Target, large ribosomal subunit protein uL14 from Archaea: MAKKARKGGHIMKGFPSRSLPKNSFVKVVDNSGAKEIKIIAVKGHVTTKKRMPAARVGDMVWGSITAGDVKIKGTVLNGVVVRAKKEYRRANGWHVQFESNGIILINADGTPKGTIIKGPVAREAIEFFPEIGKIAKSVV

Starting minibinder: QYRNLDITIYPDYDPDDEDNPDEDERRVRRVRLDVLDLDSGVRYRLRPRNVTMRQVRRMVERLRRQ

Structure prediction before any mutation:
């Protein structure tokens, strides 16, 4: 891809900050039947210096469903962060901030469990998990 | 599709270009777009930098036409 008509110097390094720590509770914003998930682990995020693992937009998390349909509550499932309250910078120099956090559930193969995502989805989540784009109605 | 969005635009014009009579080509060092997605109730904010007002209008148009 041609470099976006212009290059920002270190723009790529502002991509996104990690703001959803392990043990936080996040709303599930798809129609999978889950309403809330507790983050147990962030896939691929290993720390070695007394830092709490934390997820960012586009990360996969492993979490326990803490609210939702009886069949799904209490289960441990994979999710992807699709929006976050912490402002972050994109490669083009823009900053993005959502007023709420949101996670959707995915299967092990990266496909979404639900068929609809409620509200806006950060573009980064679709870049890392393209199948999410099929059910995203609003991409920011 | 046309998104039901309430968008407010707060431009911070480039001081070297703030008197440009062509509003669409007027440069903005920073702009804040406050967006309320009226269907979901979710708010978000975009802060483009070093853009023209034409580019800002195209961004708004793209958000609405998803």
């Amino acid at each position: 891809m041609a470099k976006k008509a212009r290059k920002g110097g270190h723009i790529m390094k502002g991509f996104p900050s990690r703001s959803l720590p392990k043990n936080s509770f996040v709303k599930v914003v798809d129609n999978s039947g889950a309403k809330e998930i507790k983050i147990i682990a962030v896939k691929g995020h290993v720390t070695t210096k007394k830092r709490m693992p934390a997820a960012r937009v586009g990360d996969m998390v492993w979490g326990s469903i803490t609210a939702g349909d009886v069949k799904i509550k209490g289960t441990v499932l994979n999710g992807v962060v699709v929006r976050a309250k912490k402002e972050y910078r994109r490669a083009n120099g823009w900053h993005v901030q959502f007023e709420s956090n949101g996670i959707i559930l995915i299967n092990a193969d990266g496909t979404p469990k639900g068929t609809i995502i409620k509200g806006p989805v950060a573009r980064e989540a679709i870049e890392f998990f393209p199948e999410i784009g099929k059910i995203a109605k609003s991409v920011v | 599709q046309y998104r039901n969005l309430d968008i407010t635009i707060y431009p911070d014009y480039d001081p070297d270009d703030e008197d440009n009579p062509d509003e669409d080509e007027r440069r903005v060092r920073r702009v804040r777009l406050d967006v309320l997605d009226l269907d979901s109730g979710v708010r978000y904010r975009l802060r483009p930098r070093n853009v023209t007002m034409r580019q800002v209008r195209r961004m708004v148009e793209r958000l609405r036409r998803q």

All structures and outcomes here were computed by prediction, not measured in an assay.

## Design 1: Ser40 to Asp

Binder Ser40, in a loop, grazed target Lys118, Gly119 and Pro120. In terms of predicted binding, Ser40 to Asp was a step backward from the running best, the starting design. No reliable pose emerged, so the contacts offered no explanation. The substitution was dropped.

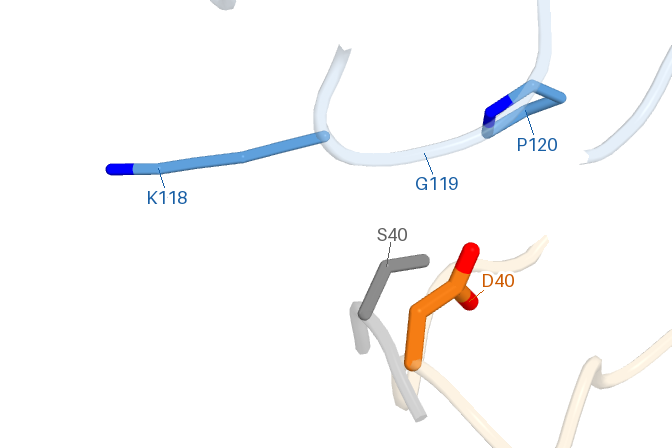
Binder Ser40 to Asp near target Lys118, Gly119 and Pro120, with the old side chain gray, the new one orange and target residues blue. Dashes in these pictures mark polar contacts in a single prediction; only those that persist from model to model count as bonds in the text.

## Design 2: Arg47 to Tyr, Val51 to Met

Arg47, on the binder's third strand, formed a salt bridge with target Glu87 and both packed against and paired backbones with target His95. Binder loop residue Val51 brushed target Trp94. According to the prediction, the substitutions made the binder no better or worse at holding the target, and neither was kept. Tyr47 retained the His95 contacts and Met51 rested against Trp94, perhaps offsetting the loss of the salt bridge and of a hydrogen bond from binder Arg45 to target Gln97.

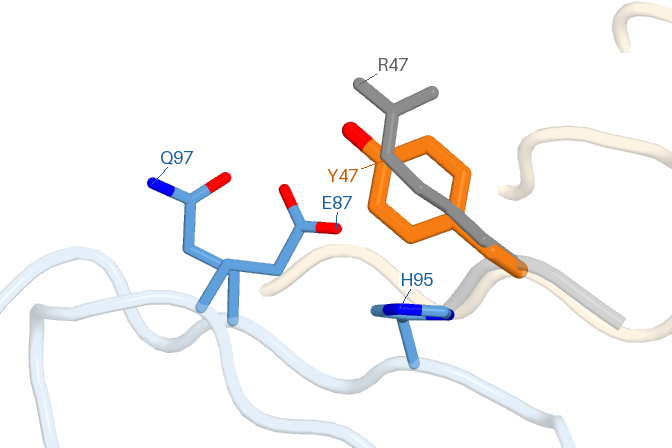
Binder Arg47 to Tyr with target Glu87, His95 and Gln97.

## Design 3: Val42 to Ala, Arg45 to Lys

On the binder's third strand, Val42 lay against target Arg83 and Pro120, while Arg45 held target Gln97 through backbone pairing and a further hydrogen bond. One would expect this variant to bind much more weakly than the running best, and it was discarded. It could not be placed with confidence. Alanine may have been too small to replace valine's packing, but neither substitution was isolated.

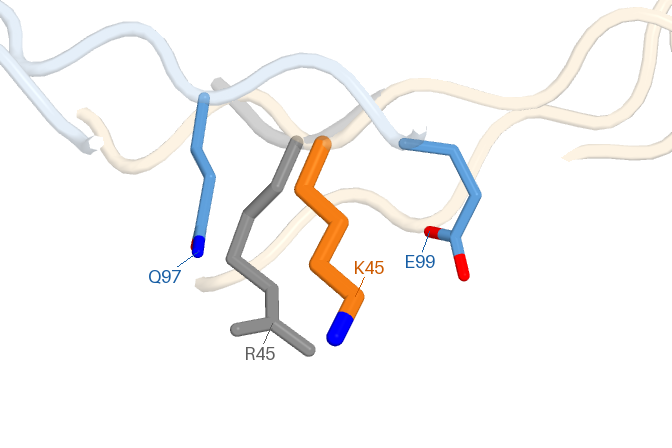
Binder Arg45 to Lys with target Gln97 and Glu99.

## Design 4: Asp37 to His, Arg47 to Pro

Asp37, on the binder's second strand, skimmed target Gly119, Pro120 and Ser138; binder Arg47 engaged target Glu87 and His95. Introducing both substitutions lowered predicted affinity, so the running best stood. The pose was uncertain. Proline lacks an amide hydrogen and may have disrupted strand pairing with His95, though His37 could also have contributed.

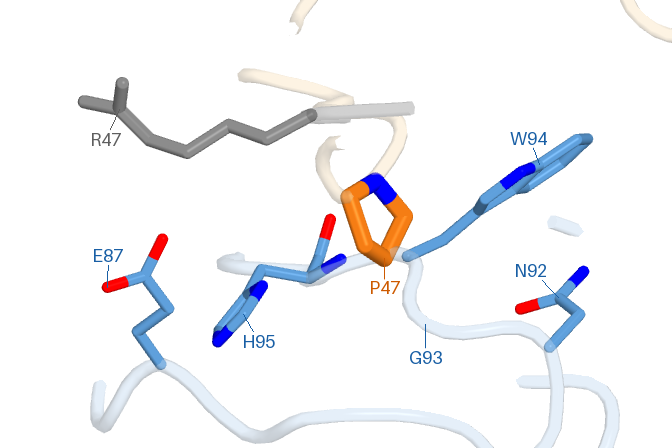
Binder Arg47 to Pro, overlaid on the earlier pose, with target Glu87, Trp94 and His95.

## Design 5: Met59 to Glu

Met59, in the binder's helix, leaned on target Trp94. The computed verdict on Met59 to Glu was greatly improved binding, and this became the running best. Glu59 still packed against Trp94 and added a salt bridge to target Arg123.

Elsewhere, binder Arg43 gained a backbone hydrogen bond to target Glu99, binder Arg62 bonded to the backbone of target Val139, and binder Leu63 replaced binder Leu46 against target Val140. Binder Arg45 lost its extra bond to target Gln97. A long side chain with a charged tip probably suited this site, covering the ring while ending in polar surroundings.

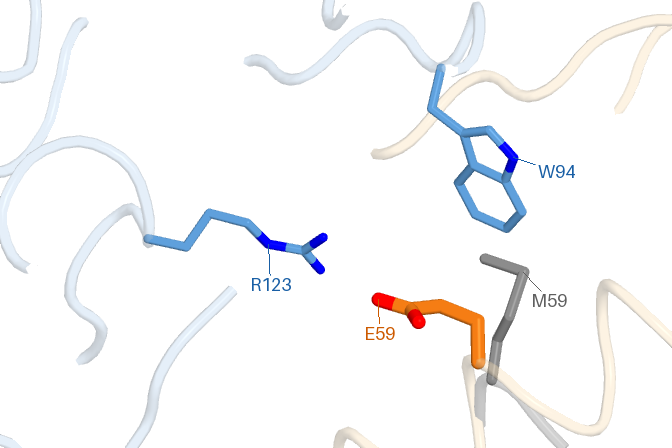
Binder Met59 to Glu with target Trp94 and Arg123.

## Design 6: Tyr44 to Arg, Pro48 to Asp

On the binder's third strand, Tyr44 nestled among target Phe98, Pro120 and Val140, and Pro48 met target Trp94. For predicted binding, the pair was a large step backward and was dropped. No dependable pose was found. Placing charges against nonpolar surfaces was a plausible cause, though the blame could not be divided.

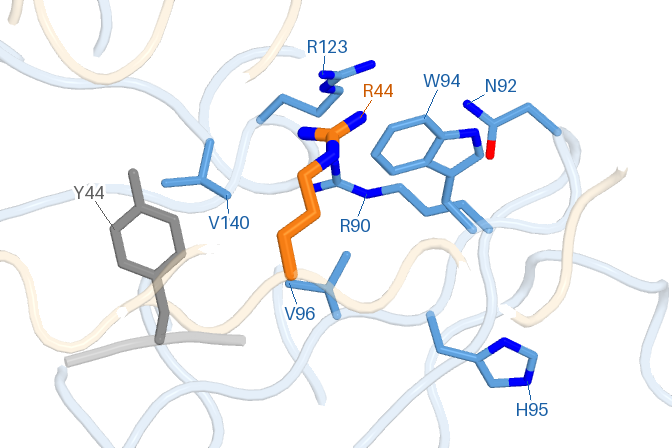
Binder Tyr44 to Arg, overlaid on the earlier pose, with target residues including Trp94, Val96 and Val140.

## Design 7: Arg3 to Phe, Arg62 to Leu

Binder loop residue Arg3 lay against target Lys137. Arg62, in the binder's helix, hydrogen-bonded to the backbone of target Val139 and sat near the like-charged target Arg123. According to the prediction, the substitutions made the binder far worse at holding the target, and neither was kept. Phe3 maintained the Lys137 packing, but Leu62 made no lasting contact, and binder Leu46 replaced binder Leu63 at target Val140. This suggested a loosened helix contact.

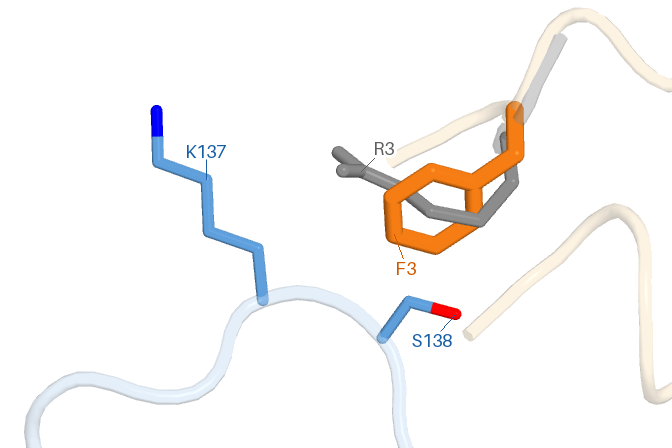
Binder Arg3 to Phe with target Lys137 and Ser138.

## Design 8: Gly41 to Gln

Gly41, on the binder's third strand, made only glancing contact with target Glu99. One would expect the Gln41 variant to bind about as tightly as the running best, which stayed in place. Glutamine also just grazed Glu99, so its side chain apparently added little.

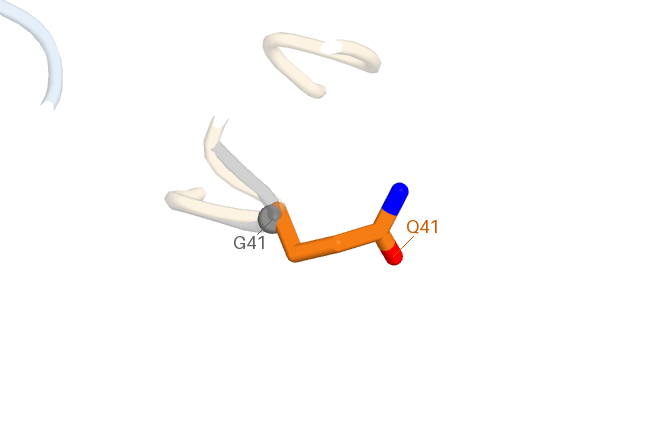
Binder Gly41 to Gln, with no target residue close enough to be drawn.

## Design 9: Arg62 to Leu

Binder Arg62, the helix's link to the backbone of target Val139, was now changed alone. Introducing leucine sharply lowered predicted affinity, and it was rejected. Leu62 again found no steady partner, and binder Leu63 again gave up target Val140 to binder Leu46. This substitution was thus sufficient to account for design 7. A long polar side chain probably helped seat the helix by the target's C-terminus.

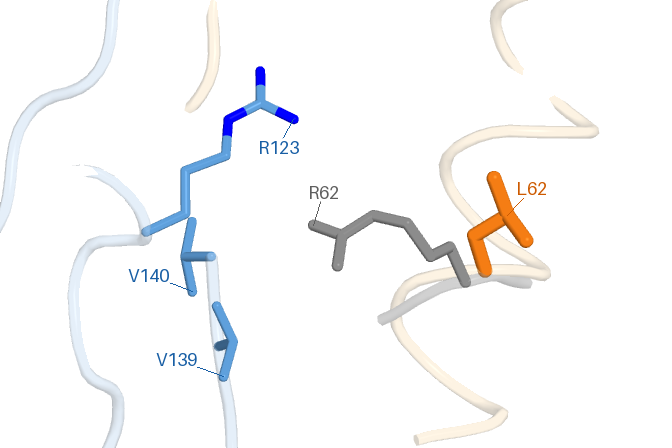
Binder Arg62 to Leu with target Arg123, Val139 and Val140.

## Design 10: Pro48 to Arg, Arg49 to Pro

Late in the binder's third strand, Pro48 rested on target Trp94, while Arg49 had no consistent target contact. The computed verdict was much improved binding, and both substitutions joined Glu59 in the running best. Arg48 packed against target Gly93 and Trp94, Pro49 brushed target Gly93 and His95, and binder Val31 reached Trp94.

Shifting the proline may have fitted the strand better around Trp94, although neither substitution was tested alone. The gain came even though binder Arg43 lost its added bond to target Glu99, and binder Arg62 lost its bond to target Val139 and approached the like-charged target Arg90.

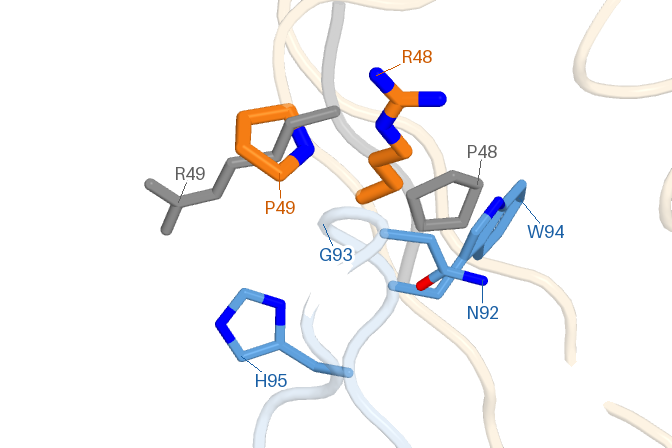
Binder Pro48 to Arg and Arg49 to Pro with target Asn92, Gly93, Trp94 and His95.

## Design 11: Arg45 to Lys, Glu59 to Lys

Binder Arg45 paired backbones with target Gln97; binder Glu59 packed against target Trp94, by now without its salt bridge. In terms of predicted binding, the substitutions were neither a gain nor a loss, and were not kept. The lysines preserved both contacts, although Lys59 lay near target Arg123. Binder Arg47 gained a hydrogen bond to Gln97, binder Arg62 moved away from target Arg90 and Arg123, and binder Leu63 left target Val140. Negative charge at binder position 59 therefore seemed dispensable.

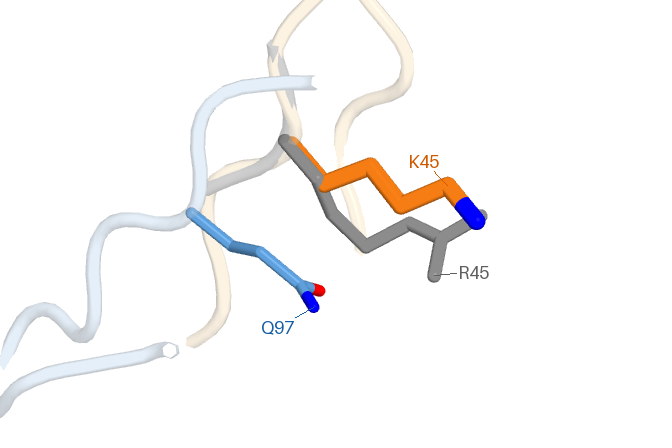
Binder Arg45 to Lys with target Gln97.

## Design 12: Leu46 to Asn, Glu59 to Asp

Leu46, on the binder's third strand, covered target Trp94 and Val96, and binder Glu59 also met Trp94. The prediction made this variant far worse at holding the target, and it was discarded. In an altered pose, Asn46 kept only Trp94 and Asp59 had no stable contact. Lost hydrophobic packing, shorter reach from the helix, or both may have been responsible.

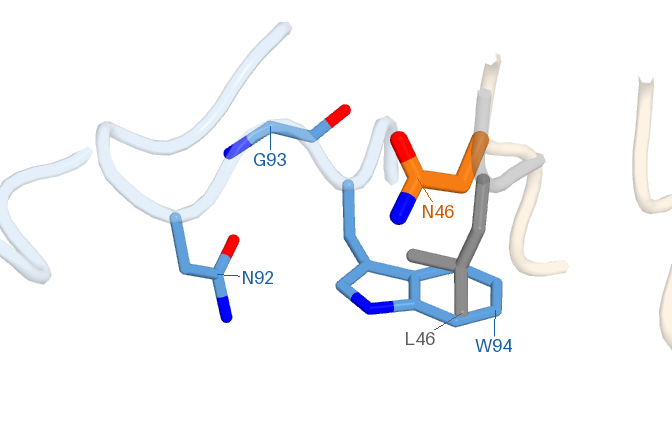
Binder Leu46 to Asn, with the old binder overlaid on the new pose, near target Asn92, Gly93 and Trp94.

## Design 13: Glu59 to Leu

Binder Glu59, lying against target Trp94, was next replaced alone. One would expect the Leu59 variant to bind much more weakly than the running best, so glutamate stayed. The pose changed and leucine scarcely reached Trp94. Alongside the methionine, lysine and aspartate variants, this suggested that the position needed both length and a charged tip.

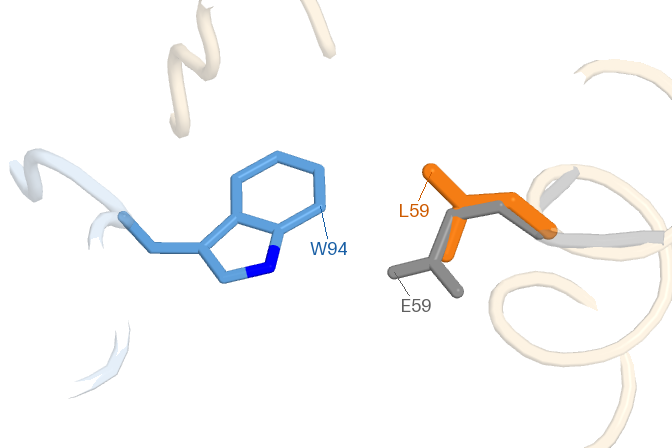
Binder Glu59 to Leu, with the old binder overlaid on the new pose, near target Trp94.

## Design 14: Arg3 to Lys

Binder Arg3 now hydrogen-bonded to the backbone of target Lys137 and packed against target Lys137 and Ser138. Introducing lysine left predicted affinity about the same, and it was not adopted. Lys3 kept the hydrogen bond without the packing, which presumably mattered little.

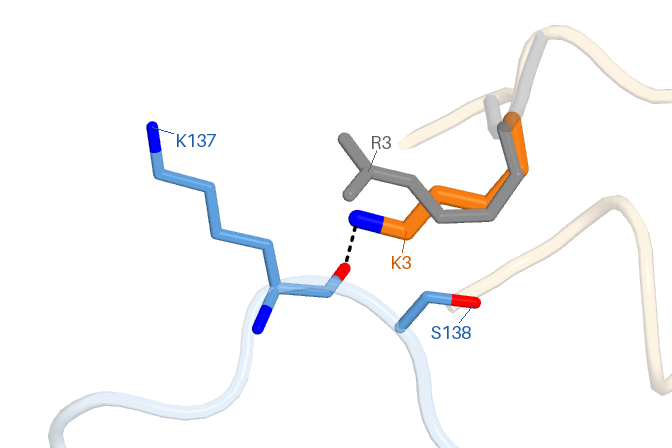
Binder Arg3 to Lys with target Lys137 and Ser138.

## Design 15: Leu33 to Trp

Leu33, on the binder's second strand, sat against target Trp94. The computed verdict on Leu33 to Trp was greatly reduced binding, and leucine was retained. Binder Trp33 still met target Trp94, but in a different pose, possibly because the bulky ring did not fit the earlier arrangement.

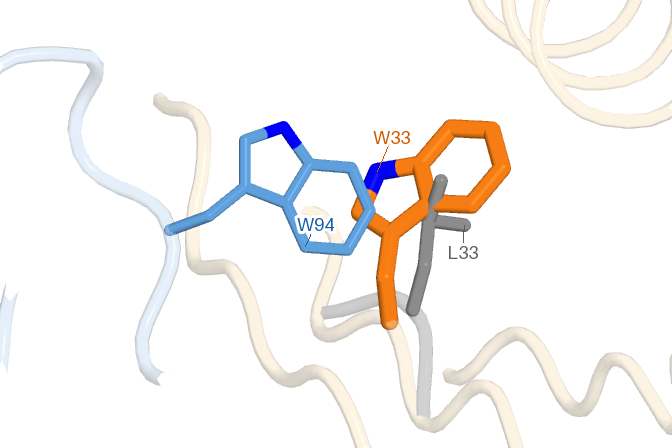
Binder Leu33 to Trp, with the old binder overlaid on the new pose, near target Trp94.

## Design 16: Arg47 to Gln

Binder Arg47 still formed a salt bridge with target Glu87 and paired backbones with target His95. For predicted binding, Arg47 to Gln was about level with the running best and was not carried forward. Gln47 kept the pairing and hydrogen-bonded to Glu87. As with tyrosine, the backbone appeared to matter more than the charge.

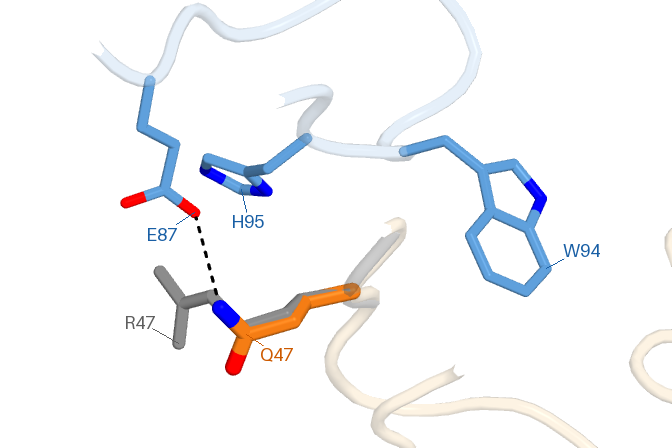
Binder Arg47 to Gln with target Glu87, Trp94 and His95.

## Design 17: Val42 to Met, Tyr44 to Asp

Binder Val42 contacted target Arg83 and Pro120, and binder Tyr44 covered target Phe98, Pro120 and Val140. According to the prediction, the substitutions left the binder far less able to hold the target, and both were dropped. No trustworthy pose resulted. Aspartate probably suited the nonpolar patch poorly, though the larger Met42 may also have interfered.

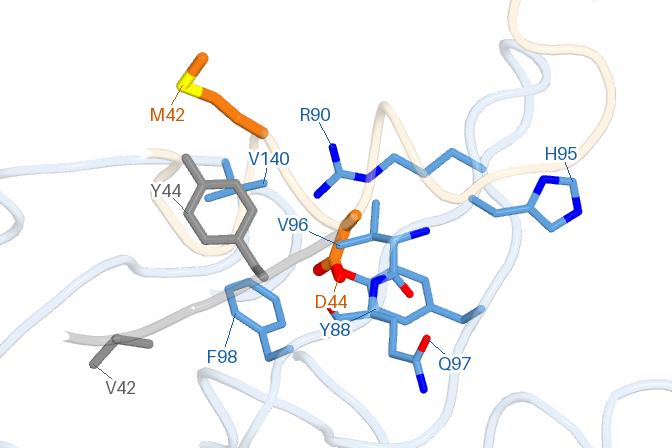
Binder Tyr44 to Asp and Val42 to Met, overlaid on the earlier pose, with target residues including Val96, Phe98 and Val140.

## The final design

The overall best was design 10, carrying Pro48 to Arg, Arg49 to Pro and Met59 to Glu. It was predicted to bind far better than the starting design, with a confidently modelled interface.

Final sequence: QYRNLDITIYPDYDPDDEDNPDEDERRVRRVRLDVLDLDSGVRYRLRRPNVTMRQVRREVERLRRQ

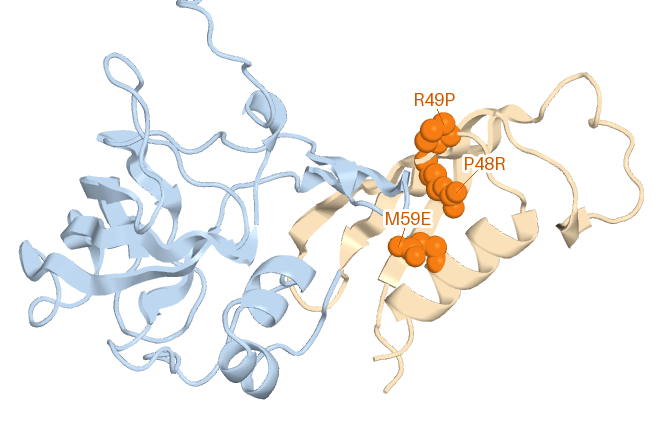
The final complex, with the target pale blue, the binder pale orange and side chains that differ from the start as orange spheres.

## What the target wanted

The predictions favored a binder strand pairing its backbone at positions 43, 45 and 47 with target Glu99, Gln97 and His95. Position 47 accepted arginine, glutamine or tyrosine. Beside this pairing, binder Val42 and aromatic Tyr44 covered the patch around target Pro120 and Phe98. Every design altering them fared far worse, though each carried two substitutions.

Around target Trp94, the predictions favored moderately sized hydrophobic residues at binder positions 31, 33 and 46, Arg48 followed by Pro49, and a long, charge-tipped residue at 59. They also favored arginine over leucine at binder position 62.

They argued against Trp33, Asp40 and Leu59 in the binder. With less certainty, since these came in pairs, they also argued against proline at 47, charge at 44, and short polar residues at 46 and 59.